Designing a minibinder against a Photorhabdus 2Fe-2S ferredoxin

A tryptophan on a helix is the landmark of this site on the target, a 2Fe-2S ferredoxin from Photorhabdus. Around it lie charged, polar and nonpolar residues from helices and loops.

Target sequence: MQHLVTLRNTIMTISLRGHHLLCMLTYAGNGYTPGFIENYNKIIPRIRDEDILIVAGPDDVCAPLLGEDNPHCLGESVIIRDSHALEAVGTLMGRSVEIGHRLRLDSAYFRQARWAFGRGIVRGACVGCEWELLCTRIAADDYSSTLLKLSDGKS

Starting binder sequence: MSKEEILEVVRYFLVERGGVDPEEYERLAARFTEKQIDFFARFYAHVSTEDDKEIFSELLLYVISNLRQ

Computed backbone of the complex, before any changes:
Amino acid sequence: MQHLVTLRNTIMTISLRGHHLLCMLTYAGNGYTPGFIENYNKIIPRIRDEDILIVAGPDDVCAPLLGEDNPHCLGESVIIRDSHALEAVGTLMGRSVEIGHRLRLDSAYFRQARWAFGRGIVRGACVGCEWELLCTRIAADDYSSTLLKLSDGKS
Amino acid sequence: MSKEEILEVVRYFLVERGGVDPEEYERLAARFTEKQIDFFARFYAHVSTEDDKEIFSELLLYVISNLRQ
Repeated sequence: MQHLVTLRNTIMTISLRGHHLLCMLTYAGNGYTPGFIENYNKIIPRIRDEDILIVAGPDDVCAPLLGEDNPHCLGESVIIRDSHALEAVGTLMGRSVEIGHRLRLDSAYFRQARWAFGRGIVRGACVGCEWELLCTRIAADDYSSTLLKLSDGKS
Repeated sequence: MSKEEILEVVRYFLVERGGVDPEEYERLAARFTEKQIDFFARFYAHVSTEDDKEIFSELLLYVISNLRQ
């Protein structure tokens, strides 16, 4: 058991595109399809424990949408929002964050990012997003309905 | 707020509140970019409570830790 868990932790990676580094802060079980929601619910608990690989296009969160007609995750507007999100996250972290980079995200990142998100400081990537108003309400409610927990279930 | 003013604020939070060694601070702060300084100013404009100050301190320490690498 312990041997397998240690090996799993050293090779487990989640691929995320830029704007999902911010969207995960407000994820509360809403999404495009039941399959998307089911997948995202499985990914969120792994985010604090696994390496994050930054990717240019559809990521592990997007995966269930690729089988749909006209998948949202392939749109040009989404790619532009990714670029804005990577710039914002890089500023929060004090380093360049680019496609191909690996990150480990911890409770300090989430606390700082949520603080900034709730004040509109890092929301350039949210302009034009279908979920923009929902994410604003979730942040205003101090992230109480979200699945990503910092410590002891707190936001 | 001028760049000089925000840098004085940042120094206070890192050195006085955060306990960063002053000589180390000076070396690392020389590496702050214009974008980072502007971002600190934007963050600080929203800092009002003691809880806000704690989060700002944590942000600045996080930035410093990444520069140390």

Every structure described here, and every gain, loss or unchanged outcome, is computed rather than measured.

The binder has 69 residues, and all residues numbered 87 or higher below belong to the target. In the starting binder's third helix, Lys35 forms a salt bridge with Glu87, Phe39 rests on Thr91 and Leu92, and Phe43 and His46 lie against Trp115 and Ile121. The fourth helix runs from Asp52, beside Trp115 and Arg119, to Asn66, which hydrogen-bonds to the backbone of Met93. Each mutant is made from, and compared with, the best design so far, called the parent sequence.

Mutant 1. What does L67I do near the end of the binder's fourth helix? Result: Predicted binding is about the same. Leucine only grazes the target's Gly94, and isoleucine does likewise, so rearranging this side chain probably alters little at the interface. The parent sequence keeps Leu67.

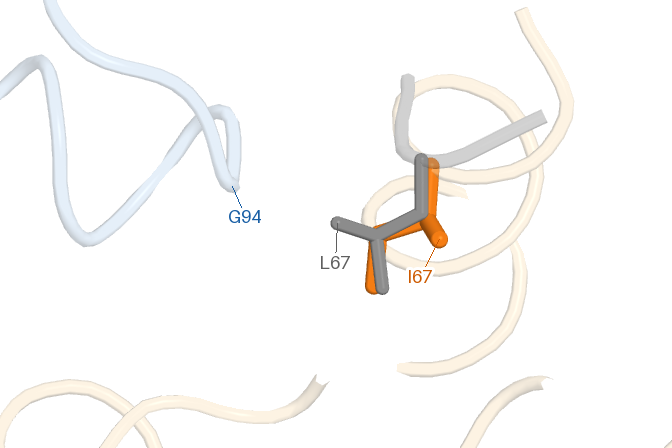
L67I beside Gly94, with the old side chain in gray, the new one in orange and the target in blue. Dashes in these pictures mark polar contacts in a single prediction; the description keeps to bonds found in a majority of the models.

Mutant 2. Does E54D, which shortens an acidic side chain in the fourth helix, make a difference? Result: The modelled interface is essentially unchanged. Neither glutamate nor aspartate keeps up a contact with the target, and the negative charge is preserved. Glu54 stays.

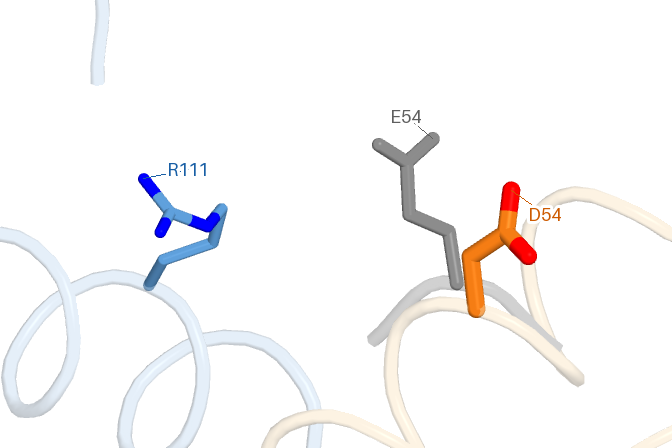
E54D, shown with the target's Arg111.

Mutant 3. How does K35Y+D52F fare, with aromatic rings replacing charges in the third and fourth helices? Result: This mutant is predicted to bind far more weakly. In the parent sequence, Lys35 pairs with Glu87, while Asp52 forms a salt bridge with Arg119 and both leans on and hydrogen-bonds to Trp115. The mutant cannot be placed reliably on the target, so its contacts are unknown. Neither ring can supply a salt bridge, a plausible cause of the loss, but the two changes cannot be judged separately. Both are discarded.

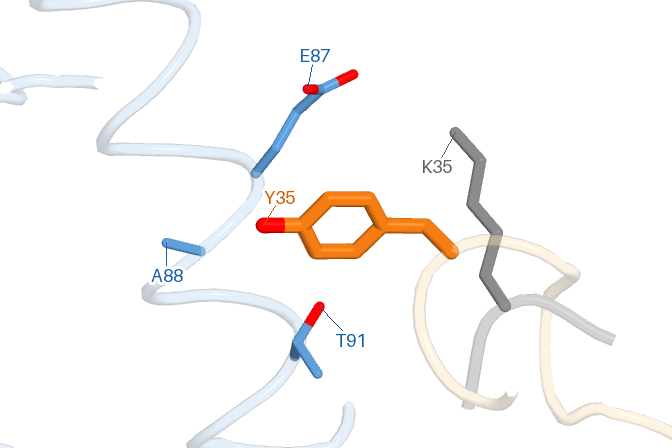
K35Y, shown with the target's Glu87, Ala88 and Thr91.

Mutant 4. What follows when Y62T puts a small polar residue in place of a ring in the fourth helix? Result: The change is predicted to stabilize the complex. Tyr62 lies against Met93 and Gln112, whereas threonine hardly reaches them. Elsewhere, the binder's Ile55 gains contact with Gln112, and Leu59 loses contact with Leu92. A smaller residue may let the helix settle more comfortably, though the contacts alone do not explain the gain. Thr62 enters the parent sequence.

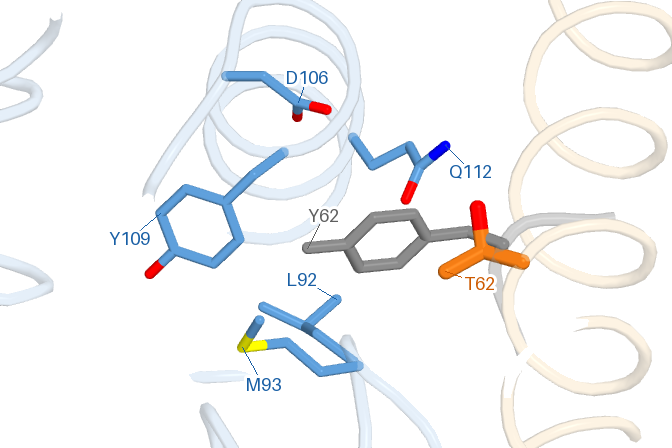
Y62T among the target's Leu92, Met93, Tyr109 and Gln112.

Mutant 5. What is the effect of E58A, midway along the fourth helix? Result: The predicted stability of the complex holds about level. The salt bridge from Glu58 to Arg111 disappears and alanine merely brushes Gln112, while the binder's Thr62 settles against Met93. The bridge appears dispensable, perhaps because water competes well for these charges. The change is not carried forward.

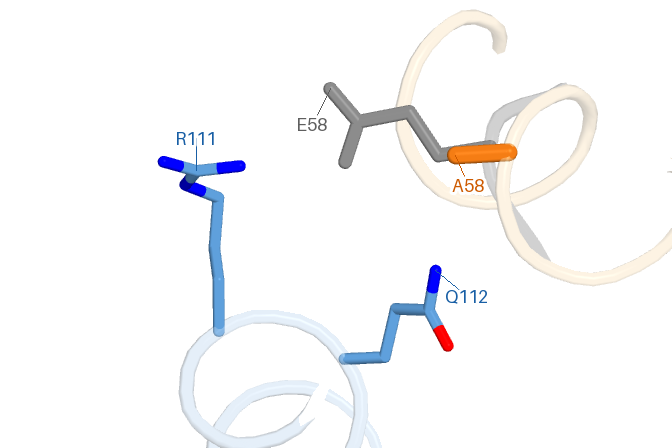
E58A, shown with the target's Arg111 and Gln112.

Mutant 6. How does the binder respond to F39Y+E58L? Result: The modelled interface deteriorates. Phe39, in the third helix, sits against Thr91, Leu92 and Ile121, and tyrosine loses the Leu92 contact. At position 58, the Arg111 salt bridge gives way to a backbone hydrogen bond with Gln112. Since alanine shows that the bridge can be spared, suspicion falls on a tyrosine hydroxyl in largely nonpolar surroundings, although neither change is tested alone. The parent sequence stands.

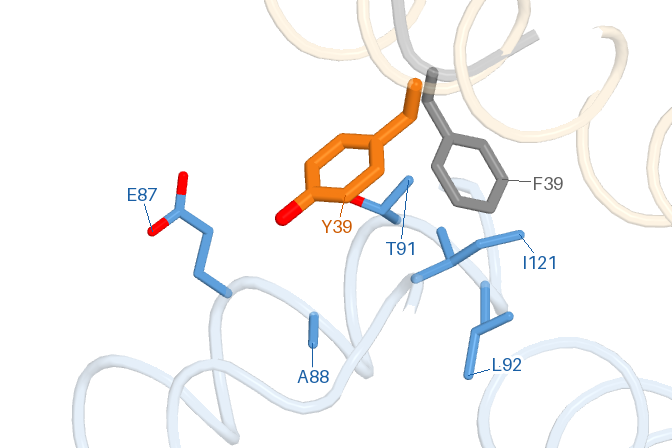
F39Y among the target's Glu87, Thr91, Leu92 and Ile121.

Mutant 7. What happens when E58Y swaps the glutamate for an aromatic residue? Result: The mutant is predicted to bind about as tightly as the parent sequence. Tyr58 gives up the Arg111 salt bridge and lies across Ala108, Tyr109 and Gln112. The binder's Leu59 regains Leu92 and makes a backbone hydrogen bond with Gln112, and Thr62 meets Met93. Added contacts thus need not bring a predicted gain, and Glu58 remains.

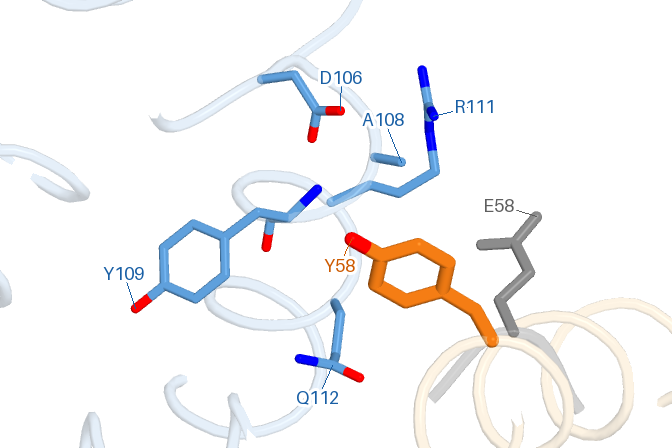
E58Y, shown with the target's Ala108, Tyr109, Arg111 and Gln112.

Mutant 8. What comes of K3R+F43M, in the first and third helices? Result: Tighter binding is predicted. Position 3 has no lasting contact with the target as either lysine or arginine. Met43 rests on Trp115 as phenylalanine does, and the binder's Leu59 recovers its contact with Leu92. Flexible methionine may fit the tryptophan better than a rigid ring, but this mutant alone cannot assign the credit. Both changes join the parent sequence.

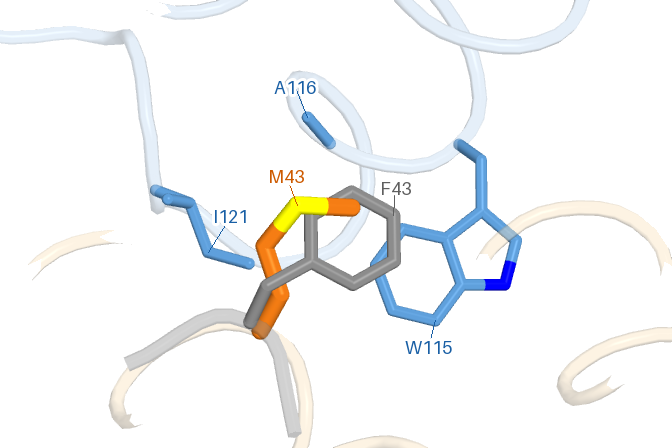
F43M, shown with the target's Trp115, Ala116 and Ile121.

Mutant 9. Does H46E, an added negative charge at the end of the third helix, shift the outcome? Result: There is no appreciable change in the modelled interface. Glutamate lies against Trp115, Arg119 and Ile121, just as histidine does. Although the arginine is close, no salt bridge with it appears, which may be why the charge adds nothing. His46 is retained.

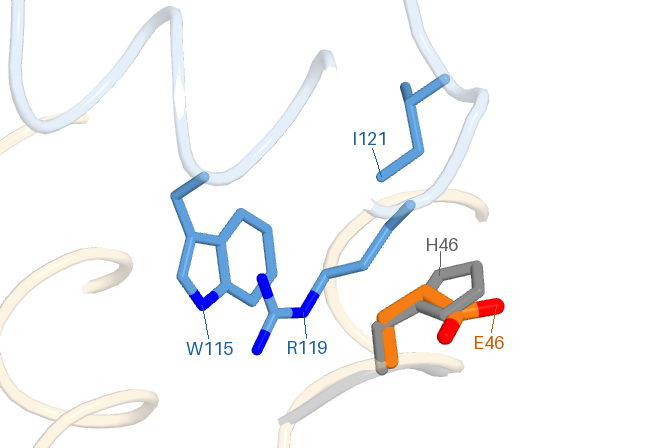
H46E beside the target's Trp115, Arg119 and Ile121.

Mutant 10. What does R3K, a return to the original residue in the first helix, do? Result: Predicted binding stays much the same. Neither residue engages the target in a sustained way. Because this mutant retains Met43, it points to F43M as the source of the gain in mutant 8. The parent sequence keeps Arg3.

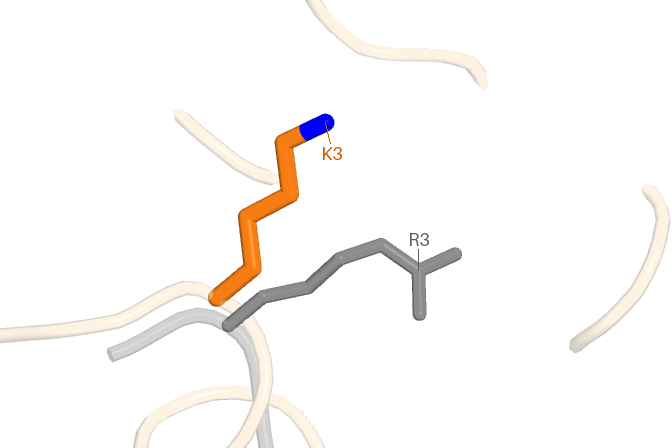
R3K, with no target residue near enough to be drawn.

Mutant 11. How does L59I, which moves a side-chain branch closer to the backbone of the fourth helix, affect the complex? Result: The modelled interface improves. Isoleucine keeps leucine's contacts with Leu92 and Gln112 and also reaches Trp115. The binder's Met43 now touches Ile121 and Thr62 hydrogen-bonds to Gln112, while Ile55 loses contact with that glutamine. The two side chains are equal in size, so shape is the likely explanation. Ile59 is carried forward.

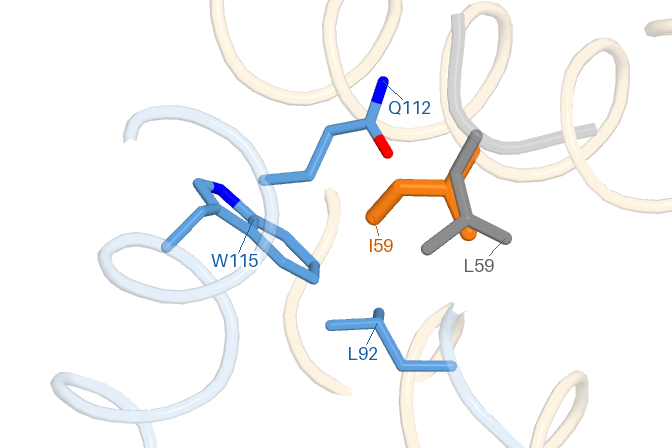
L59I among the target's Leu92, Gln112 and Trp115.

Mutant 12. With Ile59 in place, what does H46E do? Result: Once again, the predicted effect is neutral. Both side chains meet Trp115, Arg119 and Ile121, suggesting that the carbon stem of glutamate can stand in for the histidine ring in either background. His46 stays in the parent sequence.

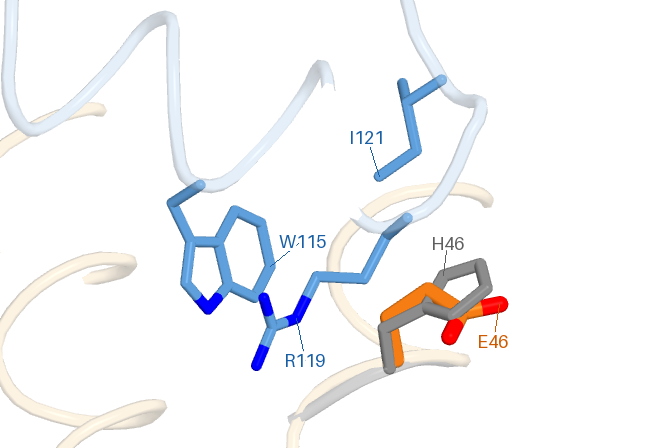
H46E, again shown with the target's Trp115, Arg119 and Ile121.

Mutant 13. What is the outcome of K35L+E58K, which removes one charge and reverses another? Result: The pair is predicted to destabilize the complex. Leu35 touches Glu87 and Thr91 but cannot form lysine's salt bridge. Lys58 loses the pairing with Arg111 and only skims Gln112. The hydrogen bond from Thr62 to Gln112 also goes, although Ile55 regains contact there. Leaving Glu87 without its partner, placing a positive charge near Arg111, or both could be responsible. Neither change is kept.

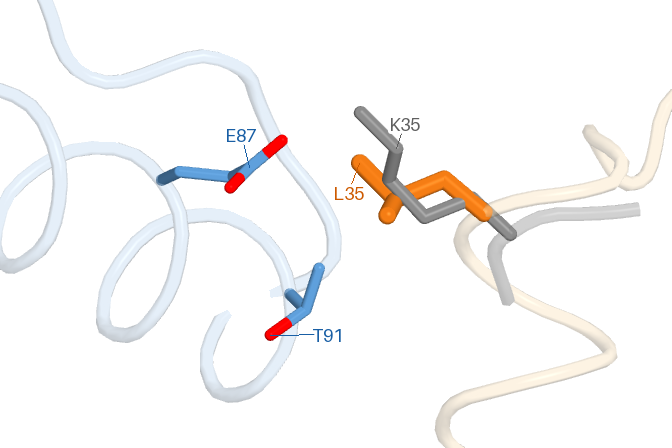
K35L, shown with the target's Glu87 and Thr91.

Mutant 14. How does F39G+H46S fare, with two smaller residues in the third helix? Result: It is predicted to bind more weakly. Phe39 spans Thr91, Leu92, Ile121 and Val122, whereas glycine makes only glancing contact with Thr91. Ser46 keeps Trp115 and Arg119 but loses Ile121. In addition, Asp52 no longer leans on Trp115, Ile59 leaves Leu92, and Thr62 loses its hydrogen bond to Gln112. Glycine probably leaves a gap and may loosen the helix, though serine could share the blame. The parent sequence is unchanged.

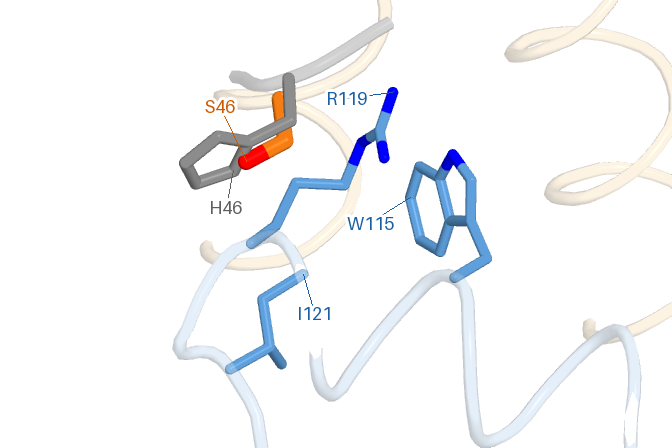
H46S beside the target's Trp115, Arg119 and Ile121.

Mutant 15. What does A30E+S57K do by adding charges to the second and fourth helices? Result: The complex is predicted to be about as stable as before. Neither position holds a contact with the target before or after, so the new charges are presumably accommodated in water. Ala30 and Ser57 remain.

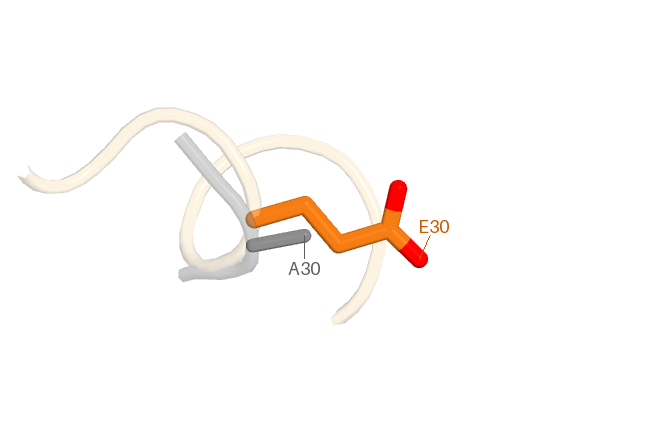
A30E, with no target residue close enough to appear.

Mutant 16. Does V63I, which adds one carbon to a side chain in the fourth helix, matter? Result: The mutant is predicted to bind more tightly. Valine rests on Gly94, and the longer isoleucine reaches Leu92 as well. The binder's Phe39 loses contact with Val122, but fuller coverage of the nonpolar Leu92 plausibly outweighs this. Ile63 is adopted.

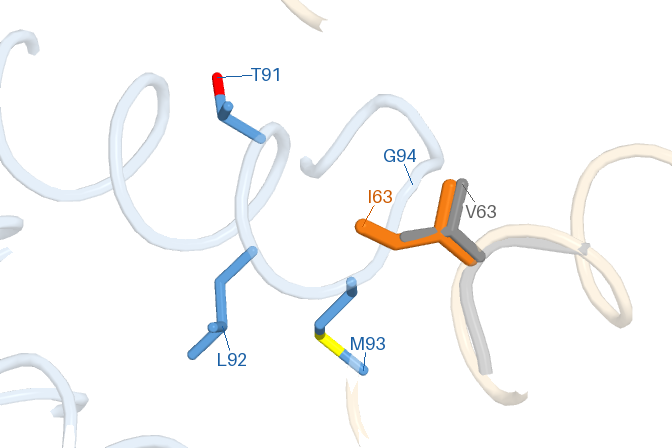
V63I, shown with the target's Thr91, Leu92, Met93 and Gly94.

The best design overall is mutant 16, which carries K3R+F43M+L59I+Y62T+V63I relative to the start. It is predicted to bind far more tightly than the starting binder, and its interface is modelled with confidence.

Final binder sequence: MSREEILEVVRYFLVERGGVDPEEYERLAARFTEKQIDFFARMYAHVSTEDDKEIFSEILLTIISNLRQ

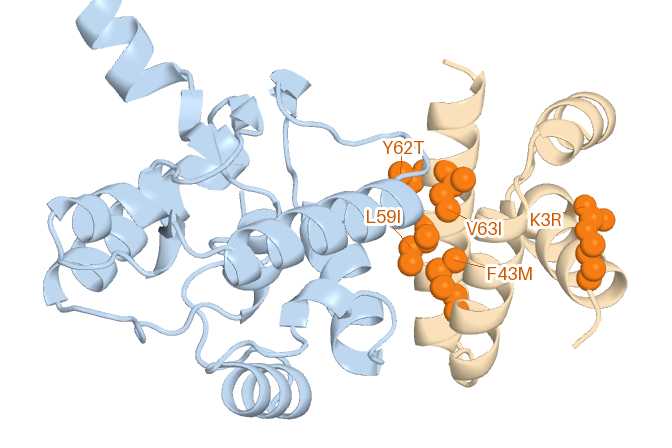
The whole final complex, with the target in pale blue, the binder in pale orange and the side chains that differ from the start as orange spheres.

Against this target, the predictions favor well-fitted nonpolar side chains over Trp115, Ile121 and Leu92, supplied by the binder's third and fourth helices. They favor phenylalanine at 39 across Thr91, Leu92 and Ile121, methionine at 43 against Trp115 and Ile121, and isoleucines at 59 and 63 that both reach Leu92. Val47 and Ile55 add to the cover on Trp115. At 62, threonine is preferred to bulky tyrosine and hydrogen-bonds to Gln112 in the final model.

Around this core, the predictions favor keeping Lys35 opposite Glu87 and Asp52 beside Trp115 and Arg119, although the evidence comes from paired changes. Arg42 and Asn66 hydrogen-bond to the target backbone at Ile121 and Met93, but their importance is untested. Position 46 accepts histidine or glutamate, position 58 accepts glutamate, alanine or tyrosine, and the changes tried at 3, 30, 54, 57 and 67 matter little.

The combinations to avoid, on these predictions, are aromatic rings at both 35 and 52, leucine at 35 with lysine at 58, tyrosine at 39 with leucine at 58, and glycine at 39 with serine at 46. Each removes either the phenylalanine in the nonpolar core or charged partners at its edge.